Recognition of a CBS domain-containing protein by a helical minibinder

The target was a CBS domain-containing protein from Bacteroidota, possibly a single domain of a larger chain. Its site was largely helical, with hydrophobic side chains bordered by charged ones and by a few loop residues. The binder was a three-helix protein of 64 residues. All structures were models, and computation, not experiment, decided whether a swap strengthened binding, weakened it or left it alone.

Target sequence: MTAKDLINDSFPPLKLSDTGLKAINWMEEFRVEHLPIVDGLKYIGLASEQDILKLRSLDQALANDNLPLIRPFVKFNQPVFEVVKIMSKDKLTLIPVLDANENYAGLITLNDILRHYADSGIFEDANGVIVIELGVKDYSLSAIAHLIESENGKVLSSYITPNPENETLDLTLKINQPDLSRILSSLGRHGYYVKEHYHQNQFMDDLQSRYDSLMNYLGI

Starting binder sequence: SEEIEAILWLIEQQVKRTDDIEDLKLLISLLKGIYGPLASEGDEELMDIAIDLFIEAVEKIKNN

Predicted starting complex, target first:
């Protein structure tokens, strides 16, 4: 997925012949802090509300003043994660896209990026991950997998990472369940040390801990 | 880590700018999803930010 695939065609860029009033009205209508200014196919720059208010009159065309505009952009073939990094670094909630000829190809908004991540499911992994630290002599994948299966889990992948400073290893397991609470309890009852685990349970536990800490501070 | 931090910044900006309930629900789902990667990197500051944004988004839904 590249910048080309995220281009938003919902609203046009400003033209040099457009008035400052139109620019302000569009910023308000589209709820954006900036709008690109384009002359034909040439990307001129990115105007803010403050830039527009420097005009002598909002009834005048944008071409009538020499506005000092920033000119951020991404290329149409840049990977989405590079677009995200540039927007974050430059503190932008939208960014113009240029094609291979440096012509204006469109823009990408904050919502376009976030909807892409939501639709892709990249963060909606239904799989949990646990890391068990074991002595080399205590390693038994079959025994651990049995405990996981008894709680209706399935091991989707496993691998071993040796600890270079002692005679232990880390067994990393990917589980077909997002909720690991029953599996973690069973492993604990059978004497396994779960070094780390990741998923939705971590979020809810931290959220609850944050709430409990606040309630304790307030004396409730 | 750098990509995850940038995504979190984008989420923060949208939480602050939107009052649309469907947008807020989408952002809540993203915050839950990004938390696993944040926890795996041990980034306690960004984890706290994610929790704060989740609470803010929920409060916006309740107040609509």
């Amino acid at each position: 997925m590249t910048a080309k695939d995220l281009i938003n065609d919902s609203f046009p860029p400003l033209k040099l012949s457009d008035t400052g009033l139109k620019a302000i009205n569009w910023m308000e209508e589209f709820r954006v802090e900036h709008l690109p200014i384009v002359d034909g196919l040439k990307y001129i720059g990115l105007a803010s509300e403050q830039d527009i208010l420097k005009l002598r009159s909002l009834d005048q065309a944008l071409a009538n003043d020499n506005l000092p505009l920033i000119r951020p952009f991404v290329k149409f073939n840049q990977p989405v994660f590079e677009v995200v990094k540039i927007m974050s670094k430059d503190k932008l909630t939208l960014i113009p896209v240029l094609d291979a000829n440096e012509n204006y190809a469109g823009l990408i908004t904050l919502n376009d990026i976030l909807r892409h991540y939501a639709d892709s499911g990249i963060f909606e992994d239904a799989n949990g991950v646990i890391v068990i630290e074991l002595g080399v002599k205590d390693y038994s994948l079959s025994a651990i997998a049995h405990l996981i299966e008894s709680e209706n889990g399935k091991v989707l992948s496993s691998y071993i990472t040796p600890n270079p400073e002692n005679e232990t290893l880390d067994l990393t397991l990917k589980i077909n369940q997002p909720d690991l609470s029953r599996i973690l309890s069973s492993l604990g009852r059978h004497g396994y040390y779960v070094k780390e685990h990741y998923h939705q349970n971590q979020f809810m536990d931290d959220l609850q801990s944050r709430y409990d800490s606040l309630m304790n501070y307030l004396g409730i | 880590s750098e990509e995850i931090e940038a995504i979190l910044w984008l989420i923060e900006q949208q939480v602050k700018r939107t009052d649309d309930i469907e947008d807020l629900k989408l952002l809540i789902s993203l915050l839950k999803g990004i938390y696993g990667p944040l926890a795996s990197e041990g980034d306690e500051e960004l984890m706290d930010i994610a929790i704060d944004l989740f609470i803010e988004a929920v409060e916006k839904i309740k107040n609509n």

In the starting model, the binder's first helix lay along the target's Val84, Ser88, Leu110 and Leu114. Its second helix met Arg115, Tyr117 and Ala118 and continued to Phe203 and Asp206, while its third covered Leu207 and Arg210. Each mutant was made from, and compared with, the best design up to that point, called the current lead. Swaps always refer to binder residues.

The first mutant combined Ile7Met with Tyr35Phe, and the modelled interface deteriorated. Methionine kept the isoleucine's contacts with the target's Tyr117 and Phe123 and also reached Val84. Tyr35 had rested against the target's Gln202, Phe203 and Asp206 and hydrogen-bonded to Asp206, whereas phenylalanine, lacking the hydroxyl, lay against Leu207 instead. The binder's Lys32 also left Phe203. The missing hydrogen bond was a plausible cause, but the two swaps were not separated.

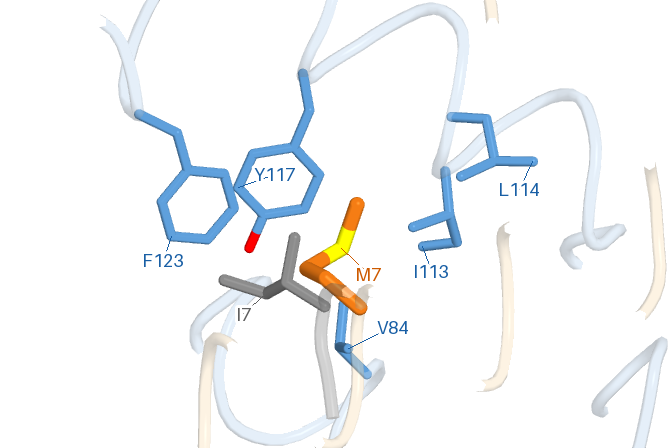
Ile7Met near the target's Val84, Tyr117 and Phe123, with the old side chain gray, the new one orange and target residues blue, as in all the close-ups. Here and below, any dashes link polar atoms that lie close in one sampled model; the description keeps to bonds found in a majority of the models.

Leu10Asp, together with Tyr35Phe, was predicted to bind far worse. The mutant could not be placed reliably on the target, so no new contacts could be read. Leu10 had been nestled among the target's Val84, Ser88, Leu110, Ile113 and Leu114, a mostly nonpolar setting that would offer a carboxylate little in return for shedding its water. Since the previous mutant had still docked with Phe35, the aspartate was the likelier culprit.

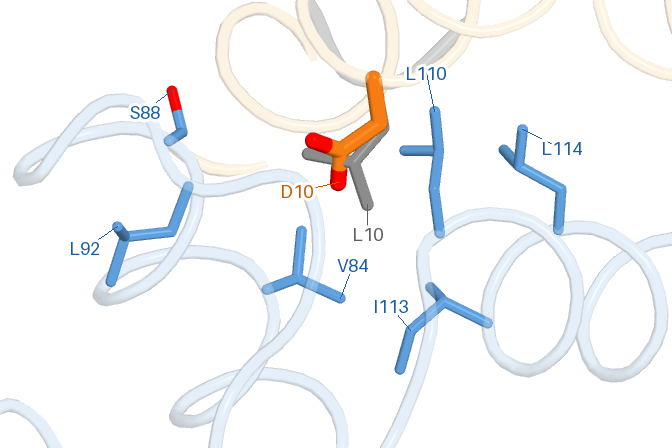
Leu10Asp, superposed on the earlier design's pose, among the target's Val84, Leu110, Ile113 and Leu114.

Glu2Asp and Glu3Lys were jointly expected to hurt. The binder's Glu2 had formed a salt bridge with the target's Lys85, but the shorter aspartate only grazed Phe81. Lysine at position 3 still leaned on Phe81 but lost the glutamate's hydrogen bond to Tyr117. Either polar loss might have mattered, as might the added positive charge near Lys85.

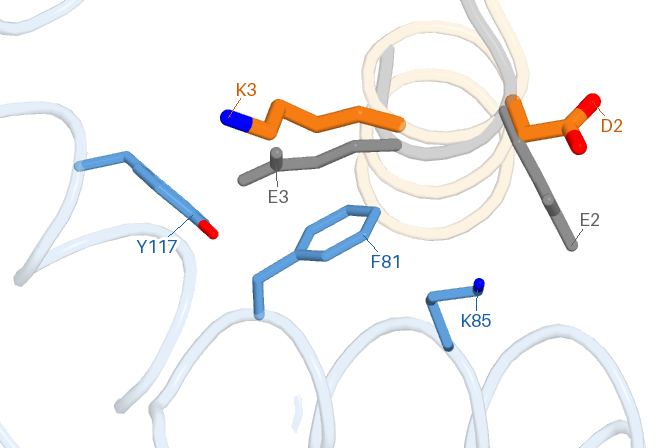
Glu2Asp and Glu3Lys beside the target's Phe81, Lys85 and Tyr117.

With Ala39Thr, the modelled interface was essentially unchanged. Alanine and threonine alike only brushed the target's Gln202, suggesting that this second-helix position was too peripheral for a small gain in size and polarity to count. The swap was not kept.

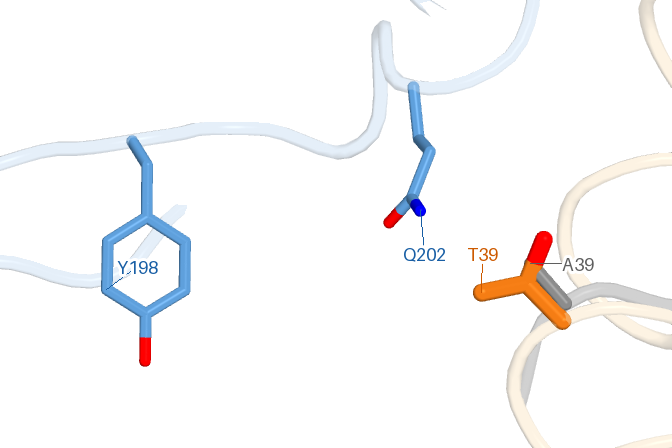
Ala39Thr near the target's Tyr198 and Gln202.

The Leu26Gln mutant was predicted to bind worse. In the second helix, leucine had lain against the target's Arg115 and Ala118, and glutamine retained only Ala118. A new hydrogen bond from the binder's Gln14 to the target's Asn111 did not make up the difference. Arginine has a hydrocarbon stem beneath its charged tip, and that stem and the neighboring alanine probably suited a nonpolar partner better than an amide.

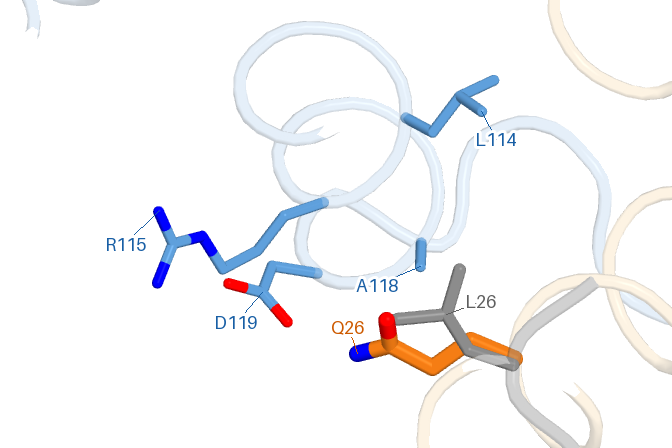
Leu26Gln against the target's Leu114, Arg115 and Ala118.

When Ile7Leu was paired with Gly36Ser, the modelled interface improved. Leucine met the same target residues as isoleucine, Tyr117 and Phe123. Gly36 had just skimmed the target's Tyr198, and serine made no consistent contact, so the contacts did not explain the gain. Leucine might have fitted the aromatic rings more comfortably, and both replacements generally favor a helix more than the residues they displaced, but neither could be credited alone. This mutant became the current lead, and both swaps were carried forward.

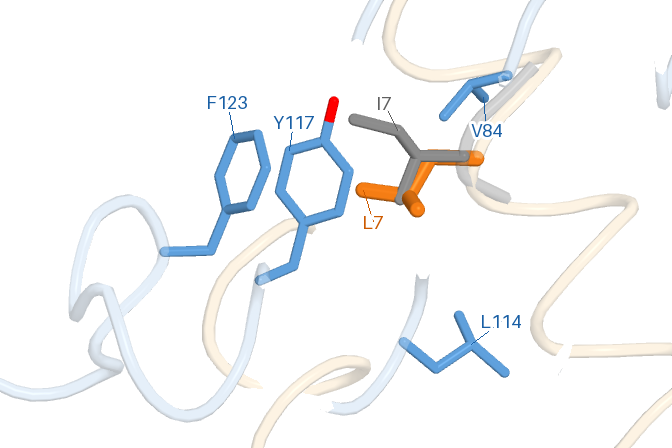
Ile7Leu beside the target's Val84, Tyr117 and Phe123.

Leu7Gly with Met47Ile was expected to hurt severely. No dependable bound arrangement emerged. Glycine removed the side chain that had covered the target's Tyr117 and Phe123, and it also tends to loosen a helix. Met47, in the third helix, had only glanced off the target's Asp206. Position 7 was thus the more natural suspect, although an effect of the isoleucine on the binder's own fold could not be excluded.

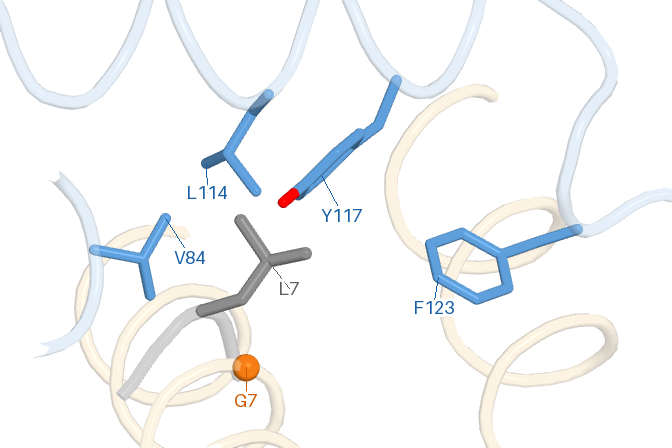
Leu7Gly near the target's Leu114, Tyr117 and Phe123.

The combination of Trp9Glu and Arg17Asn made the modelled interface deteriorate. The broad indole of Trp9 had spread over the target's Ser88, Lys91 and Leu92, while glutamate offered only a hydrogen bond to Ser88. Arg17 had formed a salt bridge with the target's Glu33, hydrogen-bonded to the backbone of Arg31 and touched Thr93. The short, neutral asparagine held none of these. The first helix had given up both packing and charge pairing along the target's loops, and the share due to each was unknown.

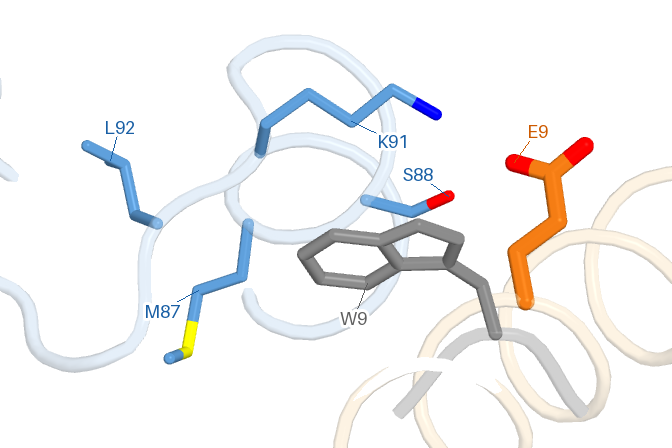
Trp9Glu beside the target's Ser88, Lys91 and Leu92.

A mutant bearing Glu2Phe and Ala6Thr was predicted to bind much worse. Phenylalanine lay against the target's Phe81 and Lys85, at the price of the salt bridge to Lys85. Alanine had fitted against Val84 and Lys85, whereas threonine met Val84 and Ser88. One helical turn along, the binder's Leu10 lost touch with the target's Ser88 and Ile113. The branched threonine may have crowded a close approach and disturbed that leucine, though the lost charge pair could also have contributed.

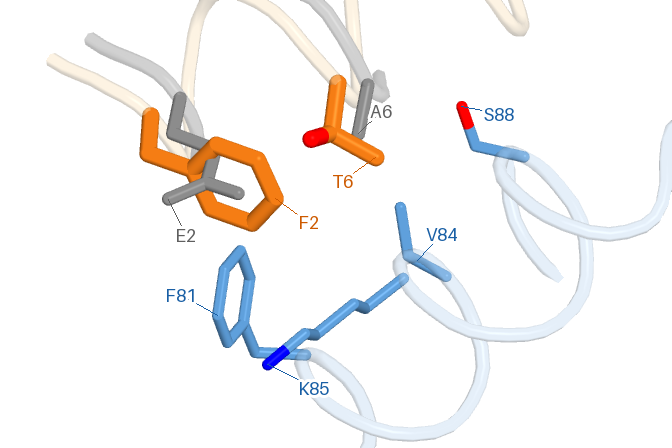
Glu2Phe and Ala6Thr against the target's Phe81, Val84, Lys85 and Ser88.

Ile55Leu left predicted binding about where it was. Both isomers rested on the target's Leu207, so this third-helix position seemed indifferent to where the side chain branched. The binder's Glu3 gained a hydrogen bond to the target's Tyr117 without evident benefit, and Ile55 was retained.

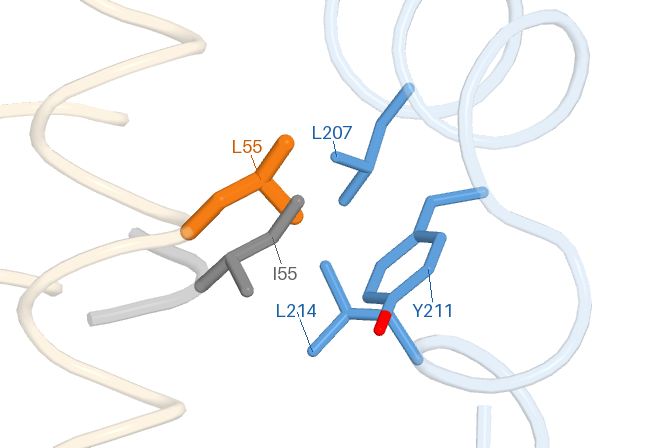
Ile55Leu near the target's Leu207, Tyr211 and Leu214.

For Trp9Ile with Ile11Tyr, the prediction was worse binding. Isoleucine at position 9 kept the target's Ser88 but no longer reached Lys91 or Leu92. Tyrosine at position 11 settled against the target's Leu114, which Ile11 had scarcely met, and the binder's Leu10 traded Ile113 for Met87. Both mutants lacking Trp9 had now fallen behind, which hinted that the reach of its ring mattered, although each had carried a second swap.

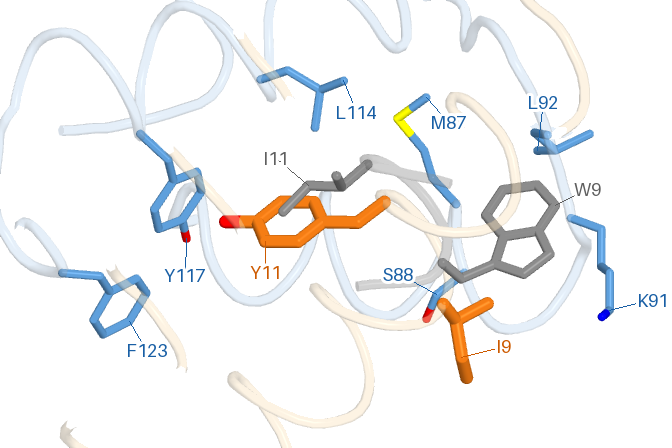
Trp9Ile and Ile11Tyr with the target's Ser88, Lys91, Leu92 and Leu114.

Leu26Met was expected to help. In the current lead, Leu26 touched the target's Leu114, Arg115 and Ala118, and methionine had the same partners, so any advantage was subtler than a new contact. Its flexible, unbranched chain may have conformed better to this surface. Glutamine, similar in length but polar, had done worse here, which suggested that nonpolar character was needed as well as reach. The Met26 mutant took over as the current lead.

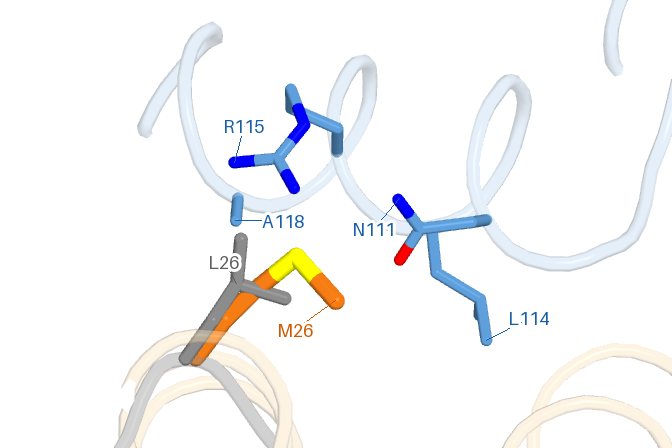
Leu26Met against the target's Leu114, Arg115 and Ala118.

With Glu3Ile and Leu7Ala, the modelled interface deteriorated sharply. Glu3 had only brushed the target's Phe81 and Lys85 in this lead, and isoleucine made firmer contact with Phe81 and Val84. Alanine at position 7 still touched Phe123 but fell short of Tyr117. Neither swap was tested alone, yet the result echoed the glycine mutant and suggested that packing gained near the start of the helix could not replace a substantial side chain at position 7.

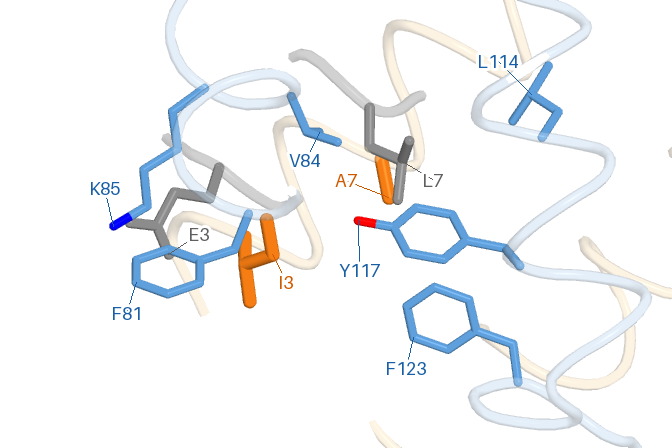
Glu3Ile and Leu7Ala with the target's Phe81, Val84, Tyr117 and Phe123.

Leu27Ala was expected neither to help nor to hurt appreciably. The leucine had made only marginal contact with the target's Leu114, and alanine made no lasting one. Small shifts elsewhere included a hydrogen bond from the binder's Asp23 to the target's Asn111. Unlike its neighbor at position 26, Leu27 apparently added little to the interface. The current lead stood.

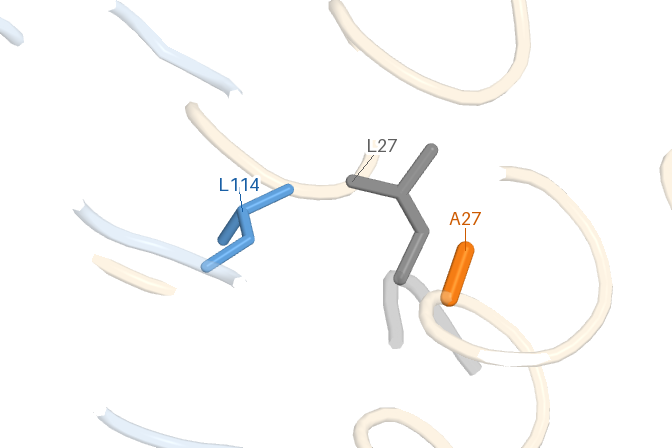
Leu27Ala near the target's Leu114.

The Asp23Met mutant was predicted to bind about as well as the current lead. Aspartate had formed a salt bridge with the target's Arg115, while methionine lay against Asn111 instead. The new packing may have offset the loss, or the salt bridge may have been worth little, as is common where water competes for both charges. Asp23 stayed.

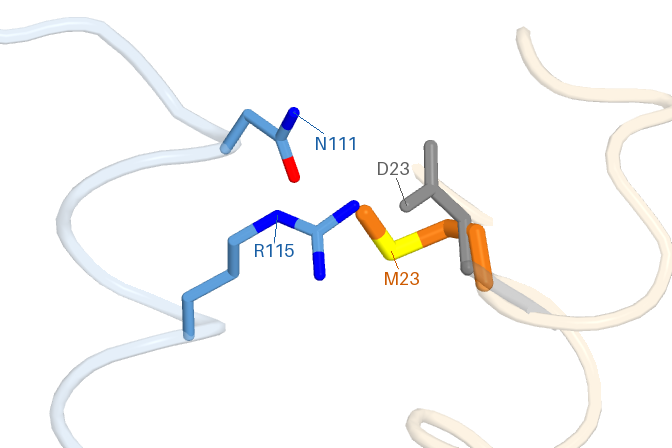
Asp23Met beside the target's Asn111 and Arg115.

The best design overall therefore carried Ile7Leu, Leu26Met and Gly36Ser. It was predicted to bind far better than the starting design, and its interface was modelled with confidence.

Final binder sequence: SEEIEALLWLIEQQVKRTDDIEDLKMLISLLKGIYSPLASEGDEELMDIAIDLFIEAVEKIKNN

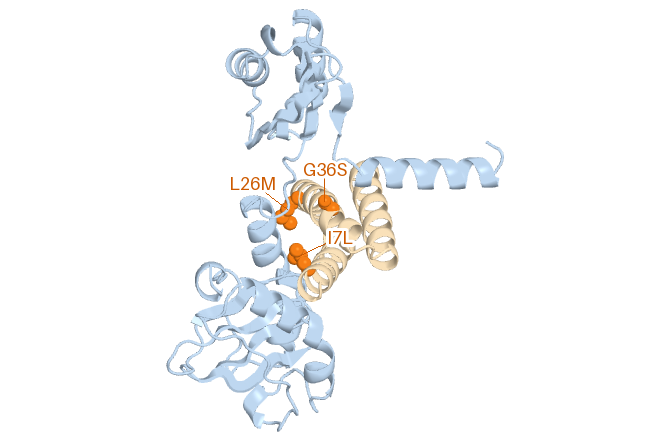
The final complex, with the target pale blue, the binder pale orange and the side chains that differ from the start shown as orange spheres.

Taken together, the predictions favored a binder that covered the target's nonpolar surface with well-fitted hydrophobic side chains. The clearest single-swap evidence came from binder position 26, where methionine was preferred to leucine, and leucine to glutamine, against the target's Arg115 and Ala118. Paired swaps pointed to leucine at position 7 over the target's Tyr117 and Phe123, leucine at 10 among Val84, Leu110 and Ile113, tryptophan at 9 across Lys91 and Leu92, and a small alanine at 6. Serine at 36 accompanied a gain without a demonstrated role. The binder's Leu30, Ile51, Phe54 and Ile55 extended the hydrophobic cover, though only the last was varied, and it accepted leucine equally well.

Among polar contacts, the predictions tentatively favored keeping the binder's Arg17 opposite the target's Glu33, Tyr35 opposite Asp206, and glutamate at position 2 near Lys85, although that last salt bridge was not evident in the final model. Positions 23, 27 and 39 tolerated the swaps tried. The changes to avoid, as far as the models could tell, were a charge at position 10, a very small residue at 7, loss of the large ring at 9 and a polar amide at 26.